The target is a thioredoxin from unclassified Bacteroidota.

Target sequence: MFIDQIFDYKANPQKWVYKGDKPAIIDFYATWCGPCKRVAPIMEELAAEYDGQINIYKVDTDKEKELAGQVFGIRSIPSILFIPVDGQPTMYTGAYPKERYVELIKENLLKK

Starting binder: SLPSKELVRRVFREFIREFLRRYGDKLGNLTDDVLEKANELAYRILKENGFTDEQAMAYGYQYVLRLMELAKQ

Structure prediction before any mutation:
């Protein structure tokens, strides 16, 4: 799924090449992470509110160790990756309130 | 400033000693509840050793990953 829909990091080890036609968010988490549990329902609300405009994905860092640790260099959780259709992705670490994520969506993923 | 590798390793050993003291009887079955407590403990010990909030979150995550690896042995 990830390689086919987001980024084939095996085919493009030196270069970010986003495959999607919509902006995306990736929530990197672990099941034992307290702050991650606070972010999860916020991401579910945003997925419903922005349905058809952005895609929101989750990556369990315990199940996807190579993707999280080596490819994206995740060293802290939660880490939330904002992927525009055009341009470089931006990573934000830590649990934020919902309104902050809405600001980041507008700033990083949606044109004014 | 970045903490030295020696400090990070020393604080990891402090975390492991304290984890075993508090939760050693759970080492054979690291449930999410126990791992969450381990993460909170790691964060606190790192903060007590002068790490910033961001550093304590990052190294705390790494400490719990290392704990899980050690527990599989």
């Amino acid at each position: 799924m990830f390689i086919d829909q987001i980024f084939d990091y095996k085919a493009n080890p030196q270069k970010w090449v986003y495959k999607g036609d919509k902006p995306a968010i990736i929530d990197f988490y672990a099941t034992w992470c307290g702050p991650c549990k606070r972010v999860a329902p916020i991401m579910e609300e945003l997925a419903a509110e922005y349905d058809g405009q952005i895609n929101i994905y989750k990556v369990d860092t315990d199940k996807e160790k190579e993707l999280a640790g080596q490819v994206f260099g995740i060293r802290s959780i939660p880490s939330i990756l904002f992927i525009p259709v055009d341009g470089q992705p931006t990573m934000y670490t830590g649990a934020y309130p919902k309104e902050r994520y809405v600001e980041l969506i507008k700033e990083n993923l949606l044109k004014k | 400033s970045l903490p030295s590798k020696e400090l990070v390793r020393r604080v990891f050993r402090e975390f492991i000693r304290e984890f075993l003291r508090r939760y050693g009887d759970k080492l054979g079955n690291l449930t999410d509840d126990v791992l969450e407590k381990a993460n909170e403990l790691a964060y606190r010990i790192l903060k007590e050793n002068g790490f910033t909030d961001e550093q304590a979150m990052a190294y705390g995550y790494q400490y719990v990953l290392r704990l899980m690896e050690l527990a599989k042995q």

All structures and binding effects here are computed, and would need experiments to confirm them.

## Variant 1: L35 and Q62

The binder takes L35->F in helix 2, where leucine rests against target W32, and Q62->N in helix 3, where glutamine grazes target I74 and R75. The predicted effect on binding is strongly negative. No reliable bound arrangement emerges, so we cannot tell which substitution is responsible. The starting design remains the parent sequence.

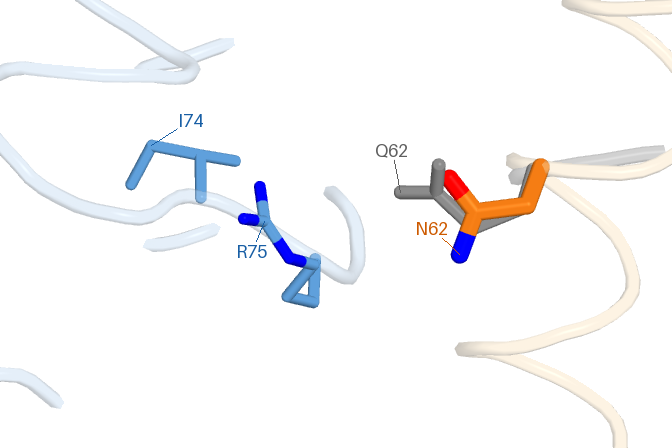
Q62->N is overlaid on the parent's pose near target I74 and R75, with the old side chain gray, the new one orange and target residues blue. In every panel, a dashed line is a polar contact in that particular model; the text counts only contacts that most of the models share.

## Variant 2: E36 and M68

E36->Q replaces a helix 2 glutamate that forms a salt bridge with target K37, and M68->R replaces a helix 3 methionine. Both original residues touch target W32. Carrying this pair, the modelled complex appears more stable than the parent's, and both substitutions are kept.

Q36 holds on to W32 and hydrogen-bonds to K37, while R68 trades the W32 contact for a salt bridge with target D62. Binder M57 also gains contact with target G94. The new charge pair plausibly helps, though its contribution is not isolated.

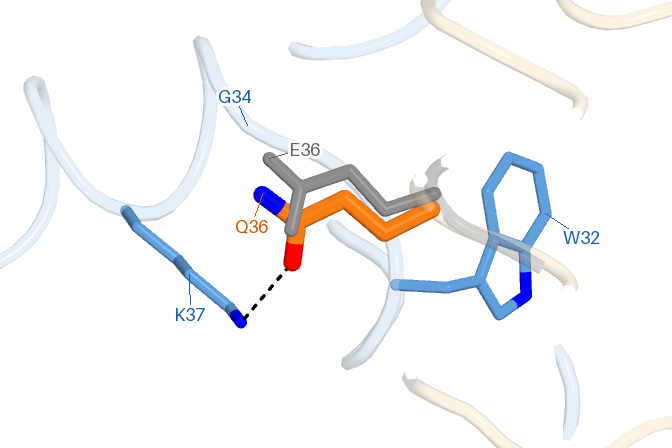
E36->Q is shown with target W32, G34 and K37.

## Variant 3: Q36, M57 and A58

Q36->E restores the acid beside target W32 and K37. In helix 3, M57->F changes the residue lying against target P35 and G94, and A58->H enlarges one that skims target R75 and S76. Under these substitutions, predicted affinity moves sharply downward.

The contacts do not explain the loss: E36 regains its salt bridge, F57 keeps methionine's partners, and H58 hydrogen-bonds to S76 and the R75 backbone. Perhaps accommodating histidine costs more than those bonds repay.

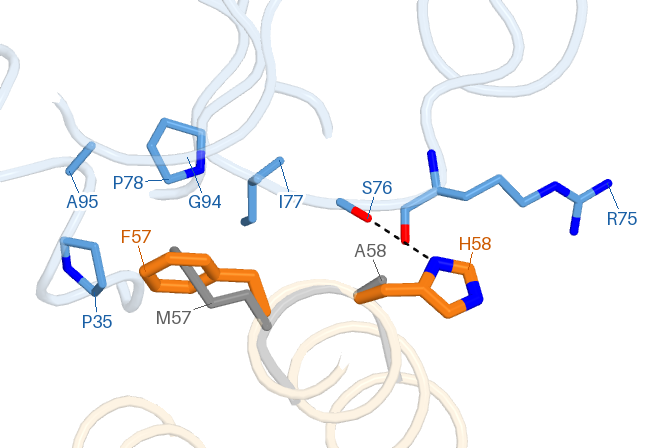
M57->F and A58->H are shown with target residues including P35, R75, S76 and G94.

## Variant 4: A58 and Y61

A58->F puts a ring beside target R75 and S76. Y61->F removes the hydroxyl from a helix 3 tyrosine that nestles among target W32, R75, S76 and I77 and hydrogen-bonds to target T61. This variant is predicted to be a far weaker binder than the parent sequence, and it cannot be placed with confidence. Crowding at 58 or loss of the hydrogen bond could be responsible.

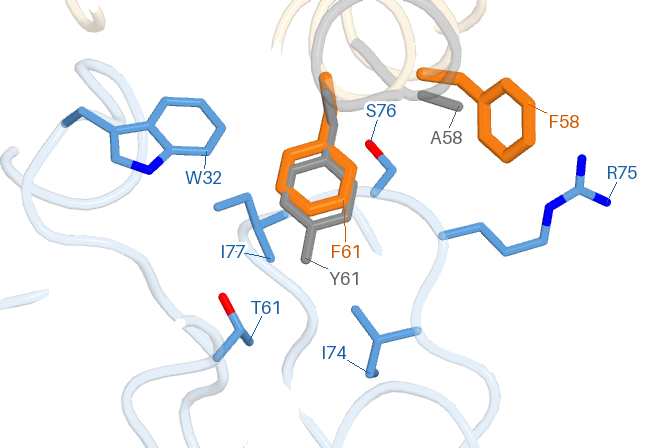
Y61->F and A58->F are shown with target W32, T61 and I74 to I77.

## Variant 5: Y61 and Q62

Y61->F again removes the hydroxyl facing target T61, now alongside Q62->I. In the current parent, binder Q62 hydrogen-bonds to the backbone of target R75. As long as both are included, the binder is expected to fall far short of the parent sequence. Its position is uncertain, but neither new side chain can hydrogen-bond, suggesting that this patch needs polar partners as well as packing.

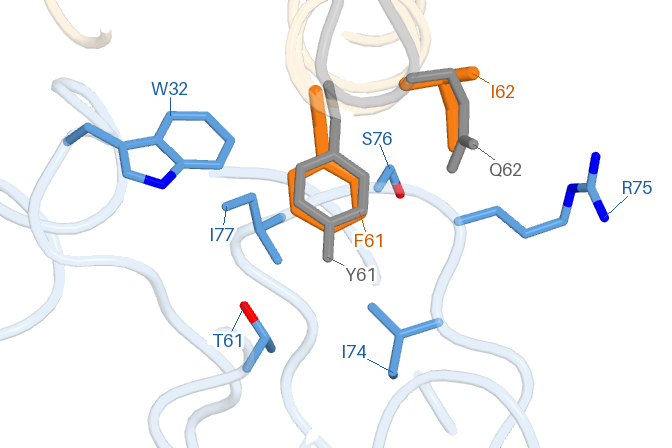
Y61->F and Q62->I are shown with target W32, T61 and I74 to I77.

## Variant 6: A58 and V64

A58->S adds a hydroxyl near target R75 and S76, and V64->K replaces a helix 3 valine that leans on target W32. The pair is worth a look because it severely impairs predicted binding. There is no dependable structure to inspect. I suspect the cost of partly burying lysine's charge, although serine, a poorer helix former than alanine, may contribute.

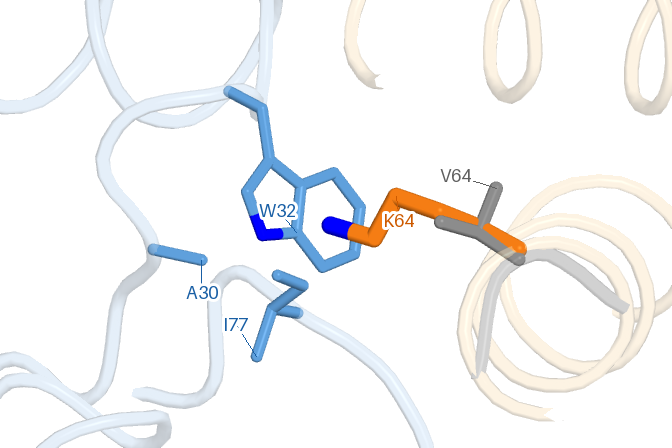
V64->K is overlaid on the parent's pose near target A30, W32 and I77.

## Variant 7: L35, Q36 and Q62

L35->A trims a contact with target W32, Q36->M removes the amide bonded to target K37, and Q62->N shortens the side chain reaching the target's R75 backbone. The computed effect on binding is strongly negative, and the binder has no convincing placement. Weakening the hold of both helices at once may be too much.

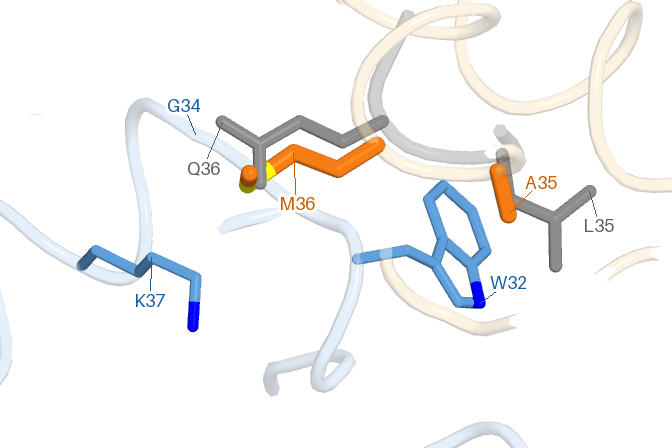
Q36->M and L35->A are shown with target W32, G34 and K37.

## Variant 8: N39, K47 and G60

N39->Y replaces a helix 2 asparagine touching target W32. K47->R in helix 2 and G60->A in helix 3 alter residues with no consistent target contact. With all three, the modelled complex appears about as stable as the parent's, and none is kept.

Y39 spans target W32 and P35, binder Y61 picks up target I74, and R47 and A60 remain unengaged. Extra contacts evidently need not improve the prediction.

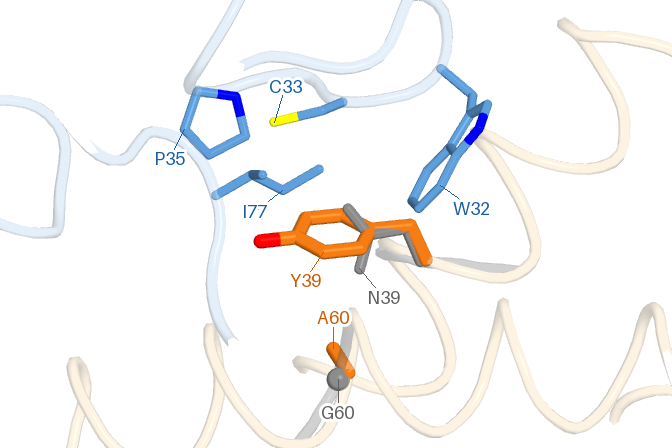
N39->Y and G60->A are shown with target W32, C33, P35 and I77.

## Variant 9: V64 and R68

V64->W greatly enlarges a side chain against target W32, while R68->A removes the salt bridge to target D62. Under this pair, predicted affinity drops steeply. The bound geometry is unresolved, so an oversized indole and the missing charge pair both remain plausible causes.

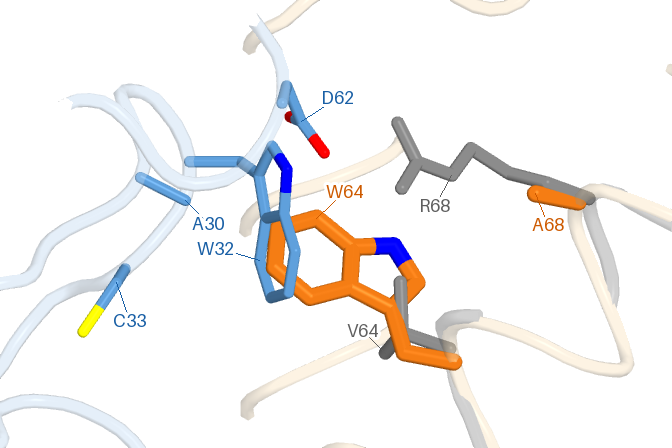
V64->W and R68->A are overlaid on the parent's pose near target A30, W32, C33 and D62.

## Variant 10: Q36 and A58

Q36->M replaces the glutamine contacting target W32 and K37, and A58->M lengthens the alanine brushing target R75 and S76. The variant is predicted to be a weaker binder than the parent sequence.

M36 lies against target W32, G34 and K37, and M58 makes fuller contact with R75 and S76. The hydrogen bond to K37 is gone, however, and the added packing may not offset that loss or the bulk at 58.

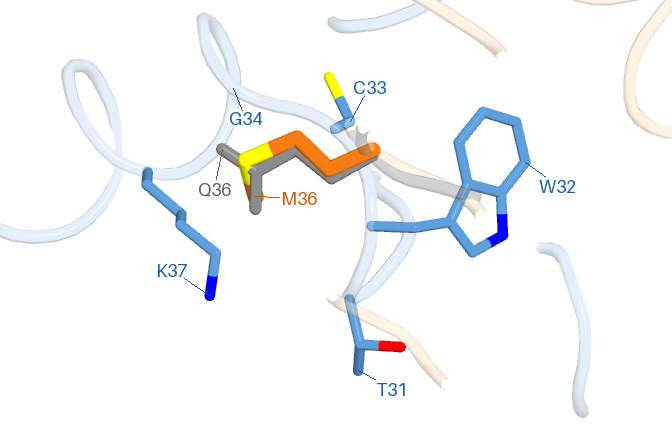
Q36->M is shown with target T31 to G34 and K37.

## Variant 11: Q36, N39 and A58

Q36->W and N39->F make two neighbours of target W32 aromatic, the first being target K37's partner. A58->Q extends the alanine near target R75 and S76. With these included, the binder is expected to underperform the parent sequence by a wide margin.

Both rings touch W32, and W36 reaches target G34 but loses K37. Q58 meets S76, while binder M57 loses target G94. Again, the missing polar bond and a larger residue at 58 are reasonable suspects.

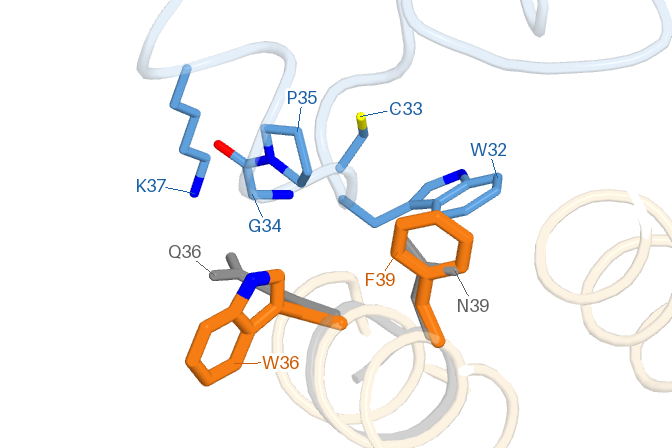
Q36->W and N39->F are shown with target W32 to P35 and K37.

## Variant 12: L35 and E54

L35->D puts an acid in place of the leucine against target W32, and E54->L replaces a helix 3 glutamate in marginal contact with target T93. This pair merits attention because it greatly impairs computed binding. No trustworthy pose results. Aspartate is probably a poor substitute for a hydrophobic contact with the indole, though E54->L cannot be cleared.

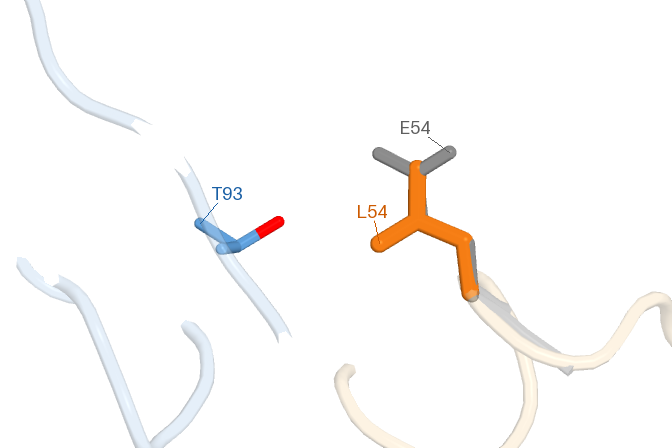
E54->L is overlaid on the parent's pose near target T93.

## Variant 13: Q36, N39 and D53

Q36->E charges the residue bonded to target K37, N39->F places a ring where asparagine meets target W32, and D53->E lengthens a helix 3 acid with no regular target contact. The predicted effect on binding is positive, and all three enter the parent sequence.

E36 forms the K37 salt bridge, F39 covers target W32 and C33, and E53 stays unengaged. Binder M57 loses target G94, and binder R68 approaches the like charge of target K65. The salt bridge and aromatic packing may outweigh these costs, but no single substitution can take the credit.

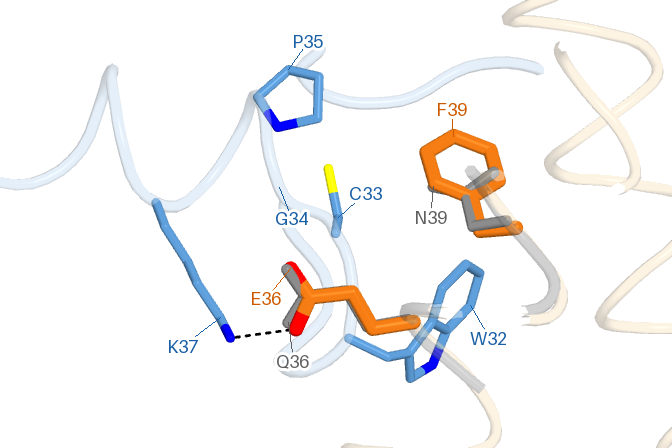
Q36->E and N39->F are shown with target W32 to P35 and K37.

## Variant 14: L35 and E36

L35->E and E36->S change two residues against target W32, the second also paired with target K37. Carrying both, the modelled complex appears less stable than the parent's.

Both still touch W32, but the salt bridge disappears and E35 sits near target D62. Moving the acid by one position probably exchanges an attraction for a repulsion.

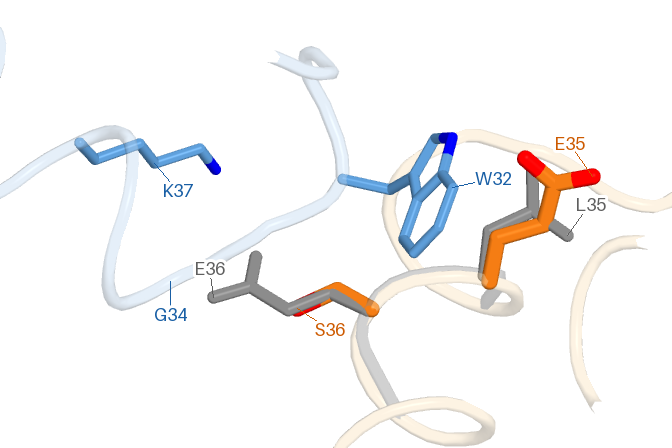
E36->S and L35->E are shown with target W32, G34 and K37.

## Variant 15: M57 and K72

M57->F replaces the methionine resting on target P35, and K72->A removes a positive charge at the end of helix 3, close to target K65. Under these substitutions, predicted affinity moves upward, and both are kept.

F57 covers target P35 and G94, while A72 has no consistent partner. Binder F39 now reaches P35 too, and the backbone of binder A58 hydrogen-bonds to target S76. Closer packing and reduced repulsion could each help. With Q36->E and M57->F now both accepted, A58->H looks the likeliest problem in variant 3.

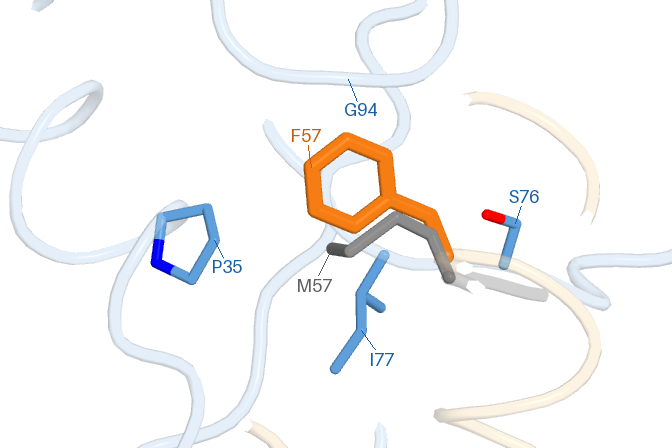
M57->F is shown with target P35, S76, I77 and G94.

## Variant 16: D32 and E36

D32->W replaces a helix 2 aspartate hydrogen-bonded to target T31. E36->F replaces the glutamate that touches target W32 and G34 and pairs with target K37. This variant is predicted to bind far more weakly than the parent sequence, with no well-defined complex. Bulky rings probably cannot stand in for these polar contacts, and neither is kept.

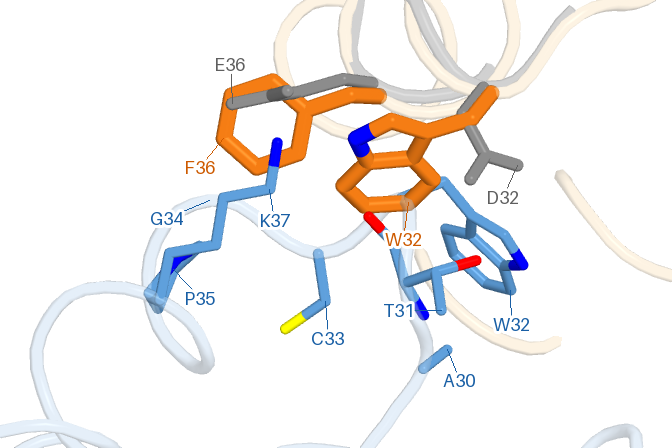
D32->W and E36->F are overlaid on the parent's pose near target A30 to P35 and K37.

## What this target wants

The best design is variant 15, predicted to bind far better than the start. It carries N39->F, D53->E, M57->F, M68->R and K72->A, with position 36 back at glutamate.

Final binder: SLPSKELVRRVFREFIREFLRRYGDKLGNLTDDVLEKAFELAYRILKENGFTEEQAFAYGYQYVLRLRELAAQ

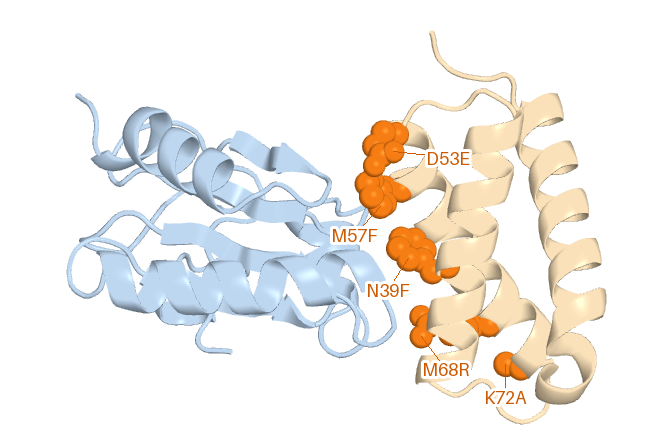
The final complex has the target in pale blue, the binder in pale orange and side chains that differ from the start as orange spheres.

The predictions favor a largely hydrophobic cradle around target W32, built from binder L35, F39, Y61 and V64, with F39 and F57 extending it over target P35. Tyrosine at 61 supplies both a ring for packing and a hydroxyl for target T61.

Around this they favor matched polar partners: binder D32 for target T31, E36 for target K37, Q62 for the target's R75 backbone and R68 for target D62. Alanine is preferred at 58, where the binder's backbone meets target S76, and an uncharged residue at 72, near target K65.

They argue against acids at binder position 35, lysine or tryptophan at 64, anything larger than alanine at 58, and trading the polar contacts for hydrophobic bulk. Every variant combines substitutions, so each of these preferences remains an inference.